User: The target is the sulfur carrier protein ThiS from Bacillaceae.

Target sequence: MKLLINGKERAVESKTLLDLMTELNVNGQLVVVELAGDIIPREQWSETELDEQKPVELVHFVGGG

Starting nanobody, numbered sequentially along the chain: EVQLLESGGGEVQPGGSLRLSCAASGFTDNYLGDSWYRQAPGKQREWVSTIFFDGGIPMAESVKGRFTISRDNAKNTLYLQMSSLRAEDTAVYYCARAYHGRRHSITQPELVWGQGTLVTVKP

Co-folded model of the target and the binder:
Amino acid sequence: MKLLINGKERAVESKTLLDLMTELNVNGQLVVVELAGDIIPREQWSETELDEQKPVELVHFVGGG
Amino acid sequence: EVQLLESGGGEVQPGGSLRLSCAASGFTDNYLGDSWYRQAPGKQREWVSTIFFDGGIPMAESVKGRFTISRDNAKNTLYLQMSSLRAEDTAVYYCARAYHGRRHSITQPELVWGQGTLVTVKP
């Protein structure tokens, strides 16, 4: 599916937020996810389905490495 | 508008312990988490640890096993328990509260910073 991620369109194979973190090679411990304006707790990522009509924002807490 | 005030800094011997506090006053919409950062003389500010809104507690590799971050929601206060301190831990320590500001244009959190508290570990 084609998702809008941080304002950029990207084709992805994932179906859930948890799968998406793996596909994007993102350290889930250092990000907060907003899905269509809703902040989604980490414990809900495995059950939260992706939707082409719901933008994803990854808010990165990039520290030192 | 939230304001942050750090306390608890001081001088300590190698191997010693200190507990830093960060008292927050005011309210924060779209709260994401609280963090500790530090800046040694002549170096860039570096991230130490974060406690997220959902309970996640990532920590820099250099302080794992020695530092513990925590939060007392009733007192609106963030803590950093430091132990096994080394000379390289000498820095000004800052707390920061993160919130999500404007949509679509922000891929990093908005931060409110404290003024900092100096920790000196004697050589």
């Amino acid at each position: 599916m084609k998702l809008l991620i941080n304002g950029k369109e990207r084709a992805v194979e994932s179906k859930t937020l948890l799968d998406l973190m793996t596909e994007l090679n993102v350290n889930g411990q250092l990000v907060v996810v907003e899905l269509a304006g809703d902040i989604i707790p980490r414990e809900q990522w495995s059950e939260t389905e992706l939707d082409e009509q719901k933008p994803v924002e990854l808010v990165h807490f990039v520290g030192g490495g | 508008e939230v304001q942050l005030l750090e306390s608890g800094g001081g001088e300590v011997q190698p191997g010693g312990s200190l507990r830093l506090s960060c008292a927050a006053s005011g309210f924060t919409d779209n709260y994401l988490g609280d963090s500790w950062y530090r800046q040694a003389p002549g170096k860039q500010r570096e991230w130490v640890s974060t406690i997220f809104f959902d309970g996640g507690i990532p920590m820099a590799e250099s302080v794992k096993g020695r530092f513990t971050i925590s939060r007392d929601n009733a007192k609106n206060t963030l803590y950093l328990q430091m132990s096994s301190l080394r000379a390289e831990d000498t820095a000004v320590y800052y707390c920061a509260r993160a919130y999500h500001g404007r949509r679509h244009s922000i891929t990093q959190p908005e931060l409110v910073w404290g003024q900092g508290t100096l920790v000196t570990v004697k050589p």

Reply: All structures and binding effects here are computed, and only experiments could confirm them.

User: The first trial mutates the binder's phenylalanine 53 to threonine. What happens?

Reply: Phe53, in CDR2, rests against the target's Val32, Ile39 and Pro41. Computed binding goes down, and the starting design remains the incumbent. No reliable bound structure emerges for the variant, but a small polar side chain is probably a poor cover for this hydrophobic patch.

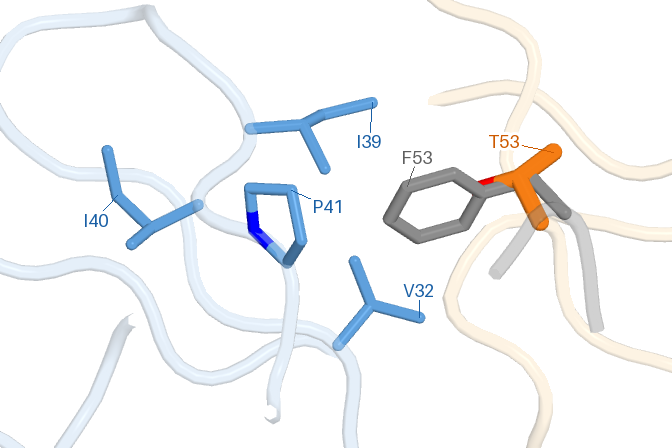
Phenylalanine 53 to threonine, with the old side chain gray, the new one orange, and target residues Val32, Ile39, Ile40 and Pro41 blue. Each close-up shows one of several predicted models, with close polar atoms joined by dashes; some don't hold up in repeat predictions, and the text doesn't count them.

User: What about asparagine 30 to arginine?

Reply: Asn30, in the binder's CDR1, has no consistent contact with the target. The mutation is predicted to be beneficial and joins the incumbent. Arg30 forms a salt bridge with the target's Glu34, so the gain likely comes from having both the length and the positive charge to engage that carboxylate.

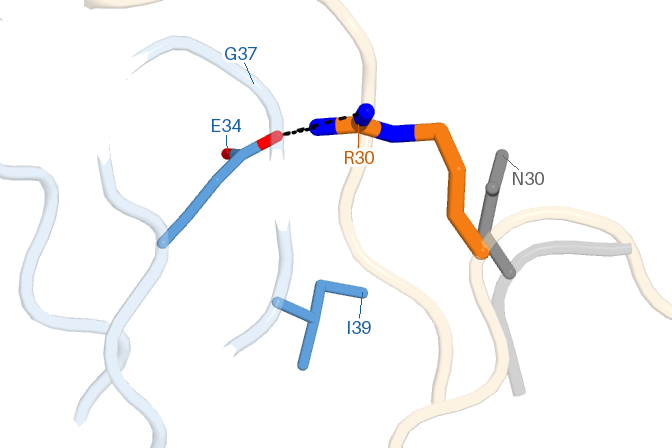
Asparagine 30 to arginine, with target residues Glu34, Gly37 and Ile39.

User: And changing that arginine 30 to histidine?

Reply: Arg30 pairs with the target's Glu34. With histidine, computed binding goes down, so arginine stays. His30 only grazes Glu34 and Ile39 on the target. Shorter and mostly uncharged at neutral pH, it seems unable to replace the salt bridge.

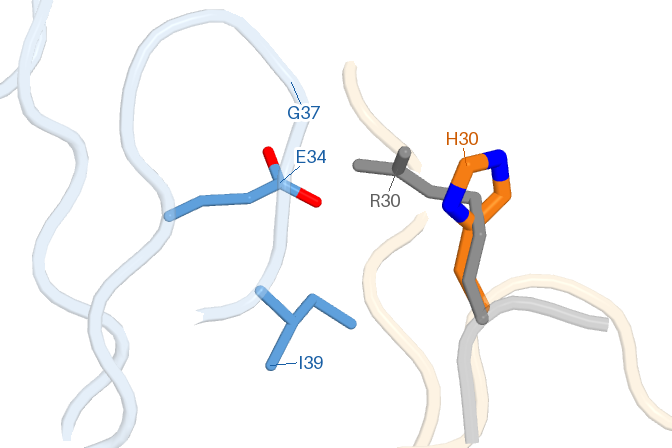
Arginine 30 to histidine, beside the target's Glu34, Gly37 and Ile39.

User: How does histidine 100 to tryptophan fare?

Reply: His100, in CDR3, hydrogen bonds to the target's Glu34 and lies against that residue, Glu57 and Val59. The mutation is predicted to be deleterious and is dropped. Trp100 keeps the hydrogen bond and the same neighbors, so the contacts do not explain the loss.

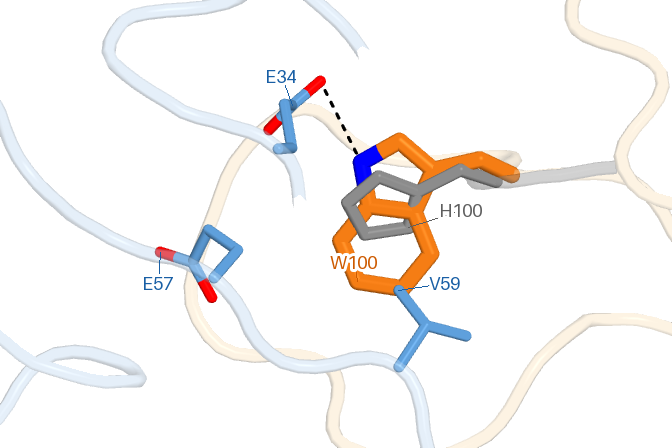
Histidine 100 to tryptophan, with target residues Glu34, Glu57 and Val59.

User: What does aspartate 54 to tyrosine do?

Reply: Asp54, in CDR2, touches the target's Pro41 and Arg42, making both a salt bridge to Arg42 and a hydrogen bond to its backbone. It also lies near the target's similarly charged Glu43. Computed binding goes down sharply, and the incumbent stands. The variant cannot be placed on the target with confidence. Any relief from repulsion by Glu43 is probably outweighed by losing the hold on Arg42.

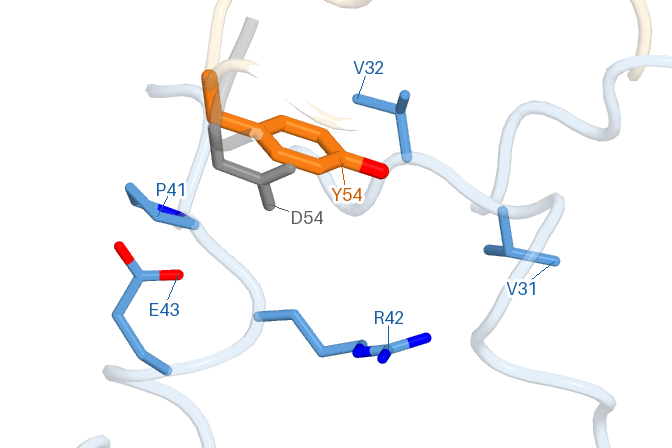
Aspartate 54 to tyrosine, near the target's Pro41, Arg42 and Glu43.

User: And proline 58 to alanine?

Reply: Pro58, in CDR2, sits against the target's Leu30. Computed binding goes up, and Ala58 is carried forward. Alanine hardly reaches Leu30, and the binder's framework residue Trp47 exchanges its contact with Leu30 for one with the target's Gly64. The binder's Phe53 also picks up the target's Ile40. Removing the rigid proline may let the surrounding residues settle more favorably.

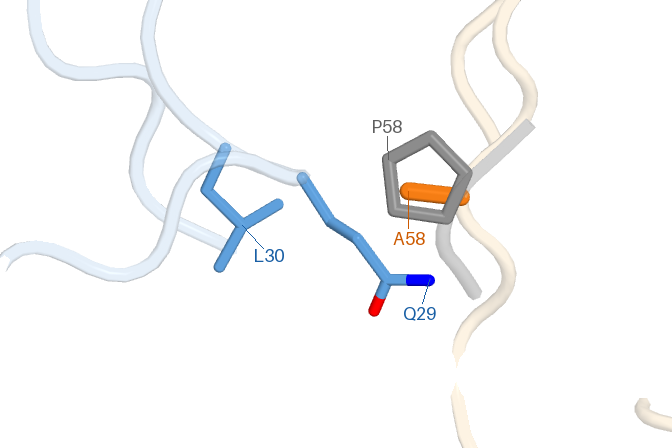
Proline 58 to alanine, with target residues Gln29 and Leu30.

User: What follows from arginine 30 to methionine?

Reply: The binder's Arg30 holds the salt bridge to the target's Glu34. This mutation is predicted to be deleterious, leaving the incumbent unchanged. Met30 leans on the target's Ile39 instead, which suggests that a long side chain with a hydrophobic contact does not repay the lost charge pair.

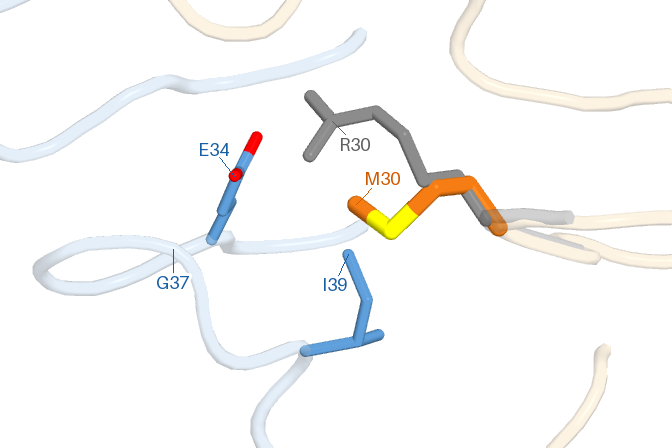
Arginine 30 to methionine, alongside the target's Glu34, Gly37 and Ile39.

User: How about phenylalanine 53 to methionine?

Reply: The binder's Phe53 now covers Val32, Ile39, Ile40 and Pro41 on the target. Computed binding goes down steeply, so phenylalanine is retained. The prediction yields no trustworthy complex. Methionine is hydrophobic too, but its flexible chain may lack the broad, rigid face this patch seems to favor.

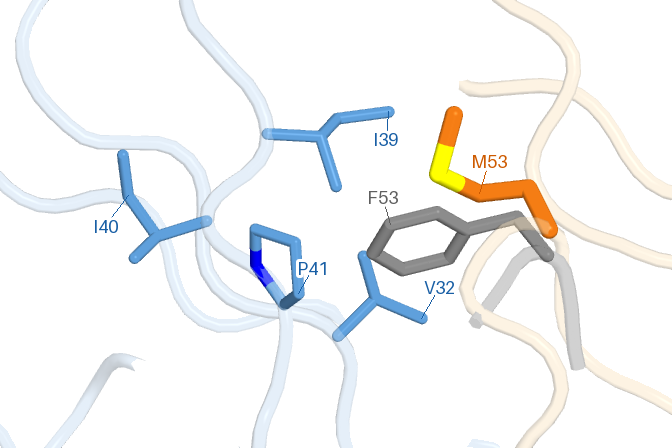
Phenylalanine 53 to methionine, with target residues Val32, Ile39, Ile40 and Pro41.

User: Suppose a trial combines phenylalanine 52 to leucine, glutamine 108 to asparagine and proline 109 to alanine?

Reply: Phe52, in CDR2, nestles among the target's Gln29, Leu30, Val32, Arg42 and Phe61. In CDR3, Gln108 brushes the target's Val59, His60 and Val62, while Pro109 presses on Val59 and Phe61. The combination is predicted to be strongly deleterious and is set aside.

Leu52 loses Gln29 and Arg42, Asn108 keeps the same faint contacts, and Ala109 loses Val59 but gains a backbone hydrogen bond with His60. Elsewhere in the binder, Ala58 settles against Leu30 and Leu32 parts from the target's Ile39. Reduced packing by smaller side chains is a plausible cause, though no single mutation can be blamed.

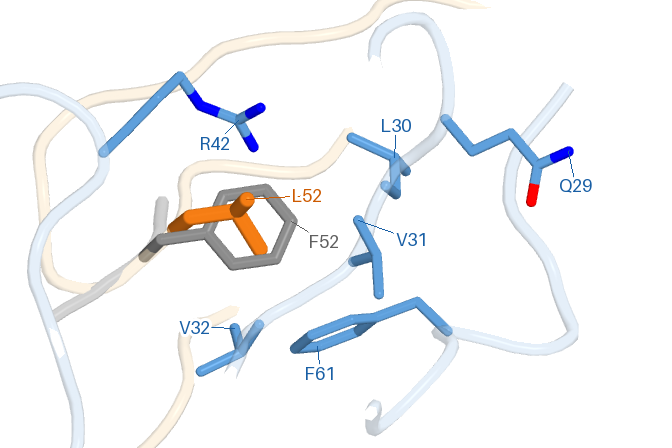
Phenylalanine 52 to leucine, among target residues including Gln29, Leu30, Val32, Arg42 and Phe61.

User: What about aspartate 54 to tryptophan, threonine 107 to leucine and proline 109 to valine together?

Reply: The binder's Asp54 engages the target's Pro41 and Arg42, and its Pro109 meets Val59 and Phe61. Thr107, in CDR3, touches the target's Asn6 and shares a backbone hydrogen bond with His60. Computed binding goes down by a wide margin, and none of the mutations is kept. With no dependable structure and several changes at once, this trial cannot show where the damage lies.

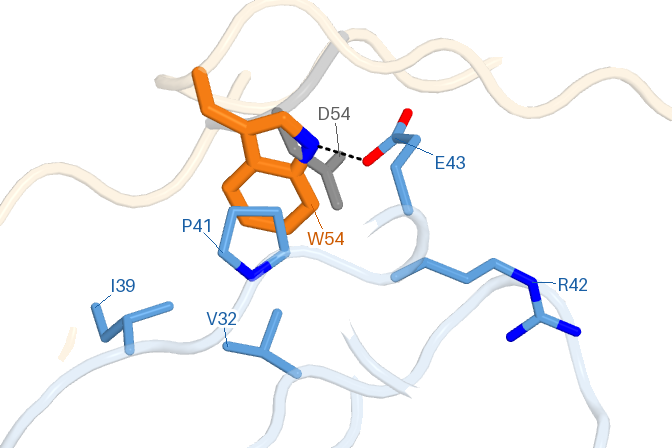
Aspartate 54 to tryptophan, with target residues Val32, Ile39, Pro41, Arg42 and Glu43.

User: And aspartate 54 to tryptophan alone?

Reply: Asp54 lies on the target's Pro41 and grips both the side chain and the backbone of Arg42. The mutation is predicted to be strongly deleterious even by itself, so aspartate stays. Again no convincing complex forms. As with tyrosine, a bulky neutral ring probably cannot stand in for a compact carboxylate.

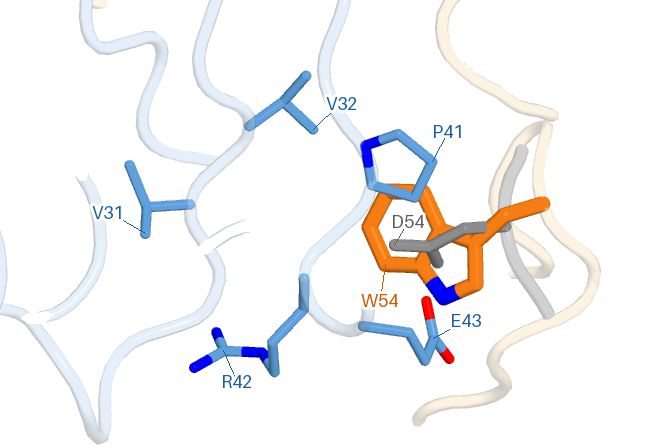
Aspartate 54 to tryptophan, beside the target's Val31, Val32, Pro41, Arg42 and Glu43.

User: What is the effect of phenylalanine 53 to isoleucine?

Reply: The binder's ring spans the target's Val32, Ile39, Ile40 and Pro41. Computed binding goes down, and the incumbent holds. Ile53 reaches only Ile39, and the binder's Leu32 loses its own contact with that residue. A shorter, branched side chain apparently covers too little of the patch.

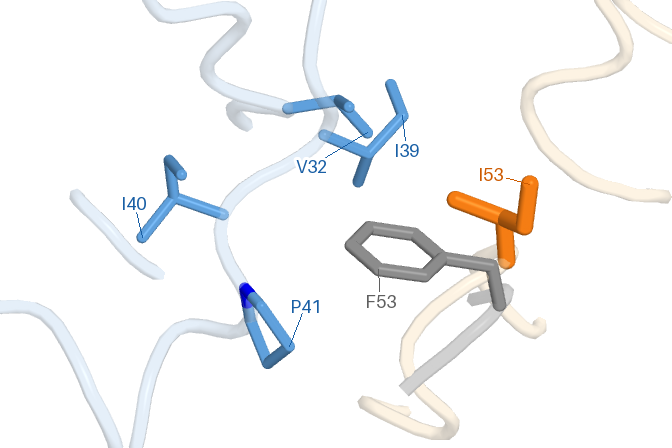
Phenylalanine 53 to isoleucine, with the target's Val32, Ile39, Ile40 and Pro41.

User: How does glycine 56 to aspartate turn out?

Reply: Gly56, in CDR2, just skims the target's Arg42. The mutation is predicted to be deleterious, so glycine remains. Asp56 does pack against Arg42 and form a salt bridge, and the binder's His104 gains contact with the target's Glu57, but the binder's Asp54 loses its packing on Arg42. The aspartates may compete for the arginine, or the loop may need glycine's backbone freedom.

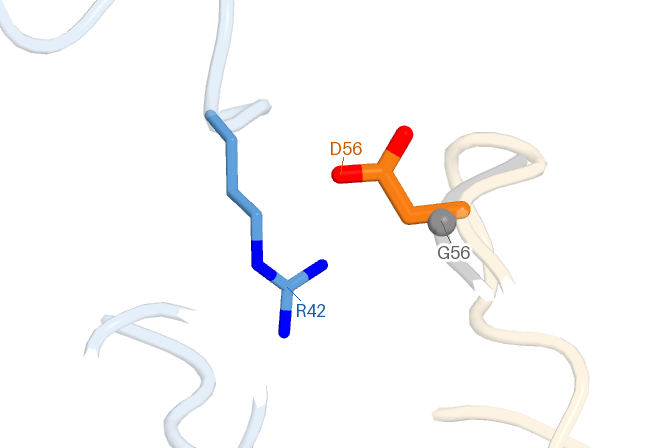
Glycine 56 to aspartate, with target residue Arg42.

User: What comes of combining threonine 28 to isoleucine, arginine 103 to aspartate and threonine 107 to histidine?

Reply: Neither Thr28 in CDR1 nor Arg103 in CDR3 has a lasting target contact. The binder's Thr107 touches the target's Asn6 and bonds backbone to backbone with His60. Computed binding goes up, and all three mutations enter the incumbent.

Ile28 and Asp103 still lack stable contacts, and His107 keeps those of threonine. What changes is nearby: the binder's His100 and His104 both gain hydrogen bonds to the target's Glu57, and His104 also packs against it. CDR3 may be better positioned, but the credit cannot be assigned to any one mutation.

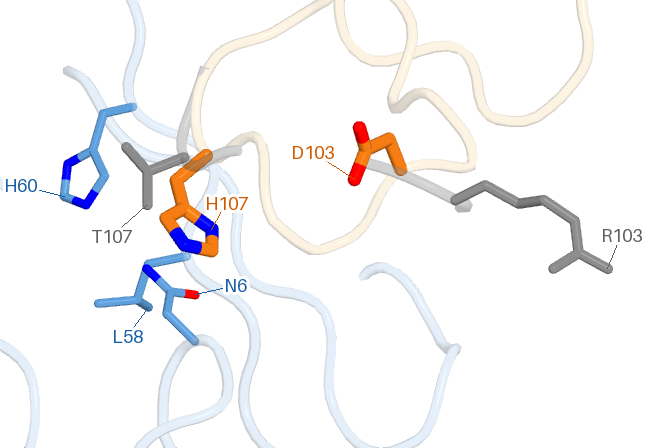
Threonine 107 to histidine and arginine 103 to aspartate, with target residues Asn6, Leu58 and His60.

User: And arginine 30 to serine with leucine 32 to isoleucine and phenylalanine 53 to arginine?

Reply: The binder's Arg30 pairs with the target's Glu34. Leu32, in CDR1, contacts the target's Val32, Ile39, Val59 and Phe61, and the binder's Phe53 covers the adjoining hydrophobic patch. This set is predicted to be highly deleterious and is discarded. No bound arrangement is reliable. Removing a salt bridge while placing a charge on a nonpolar surface could explain the result, although the effects cannot be separated.

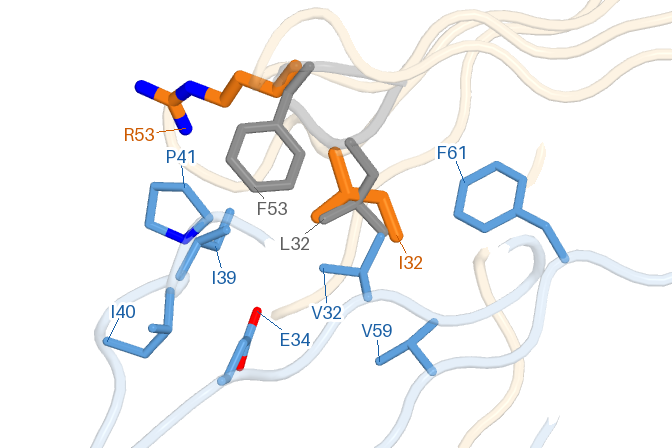
Leucine 32 to isoleucine and phenylalanine 53 to arginine, with target residues including Val32, Ile39, Pro41, Val59 and Phe61.

User: What about arginine 30 to tyrosine?

Reply: Arg30 still bridges to the target's Glu34. Computed binding goes down, so the incumbent keeps arginine. Tyr30 finds no steady partner, and the binder's Phe53 slips off the target's Ile40. The binder's Asp54 is no longer close to the target's Glu43, but the missing salt bridge likely matters more.

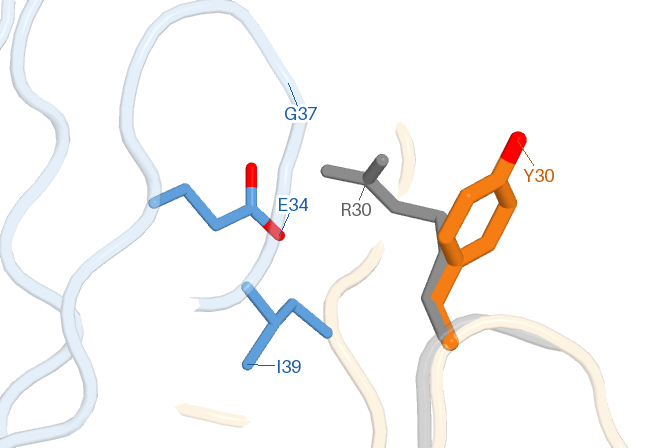
Arginine 30 to tyrosine, near the target's Glu34, Gly37 and Ile39.

User: And phenylalanine 53 to glycine?

Reply: Phe53 lies across the target's Val32, Ile39, Ile40 and Pro41. Computed binding goes down greatly, and the mutation is rejected. Gly53 makes no persistent contact, the binder's Leu32 loses Ile39, and its His100 loses the hydrogen bond to the target's Glu57. The ring may therefore help seat the other loops as well.

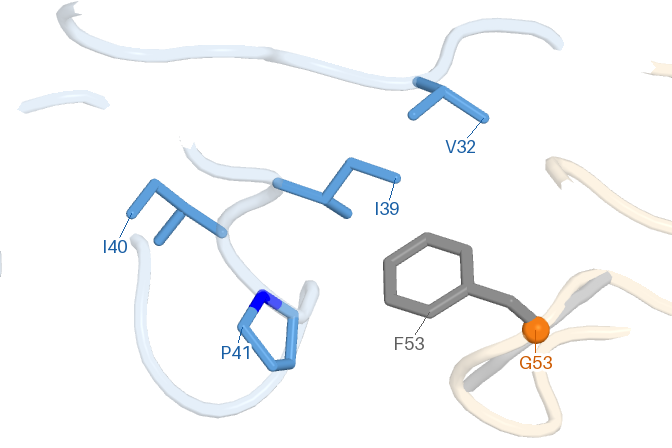
Phenylalanine 53 to glycine, with target residues Val32, Ile39, Ile40 and Pro41.

User: What happens with leucine 32 to phenylalanine?

Reply: The binder's Leu32 fits among the target's Val32, Ile39, Val59 and Phe61. The mutation is predicted to be deleterious, and leucine stays. Phe32 touches the same residues, and the binder's Arg30 gains a hydrogen bond to the backbone of the target's Gly37. However, the binder's Phe53 and His100 lose contact with the target's Ile40 and Val59, respectively, suggesting that the larger ring crowds its neighbors.

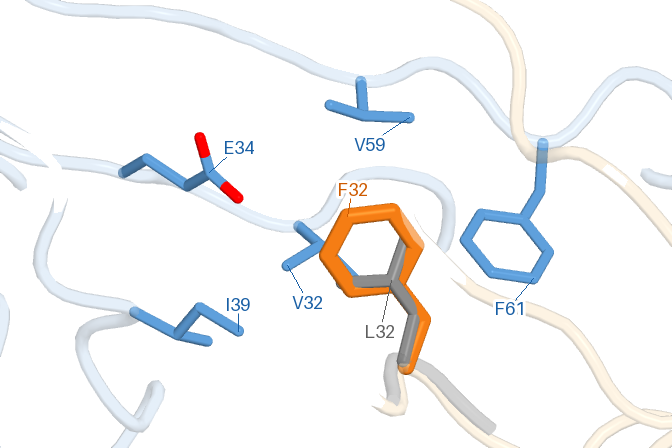
Leucine 32 to phenylalanine, among the target's Val32, Glu34, Ile39, Val59 and Phe61.

User: Which design ranks highest overall?

Reply: It is the incumbent carrying Ile28, Arg30, Ala58, Asp103 and His107. Its computed binding is far better than the starting design's, and its interface is predicted with confidence.

Final sequence: EVQLLESGGGEVQPGGSLRLSCAASGFIDRYLGDSWYRQAPGKQREWVSTIFFDGGIAMAESVKGRFTISRDNAKNTLYLQMSSLRAEDTAVYYCARAYHGRDHSIHQPELVWGQGTLVTVKP

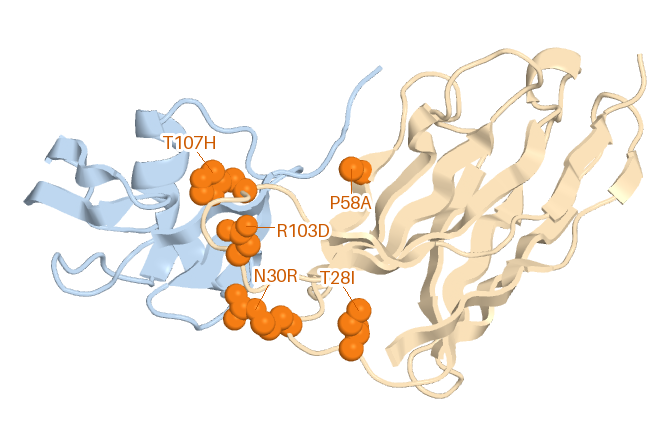
The whole final complex, with the target pale blue, the binder pale orange and the side chains that differ from the start as orange spheres.

User: What does this target want from a binder?

Reply: The predictions favor a closely fitted hydrophobic center. Binder position 53 does best with phenylalanine over the target's Val32, Ile39, Ile40 and Pro41, and position 32 prefers leucine to phenylalanine. The binder's Phe52 and Pro109 help enclose the target's Phe61, though neither is varied alone.

Around that center, the predictions favor complementary charges: arginine at binder position 30 for the target's Glu34, and aspartate at 54 for its Arg42. They also prefer alanine to proline at 58. In the favored CDR3, His100 and His104 hydrogen bond to the target's Glu57, and the backbone at 107 pairs with the target's His60.

They argue against small, branched or flexible replacements at binder position 53, neutral residues at 30, large rings at 54, tryptophan at 100 and an extra acid at 56. A new contact does not ensure better computed binding, particularly when existing ones are lost along the way.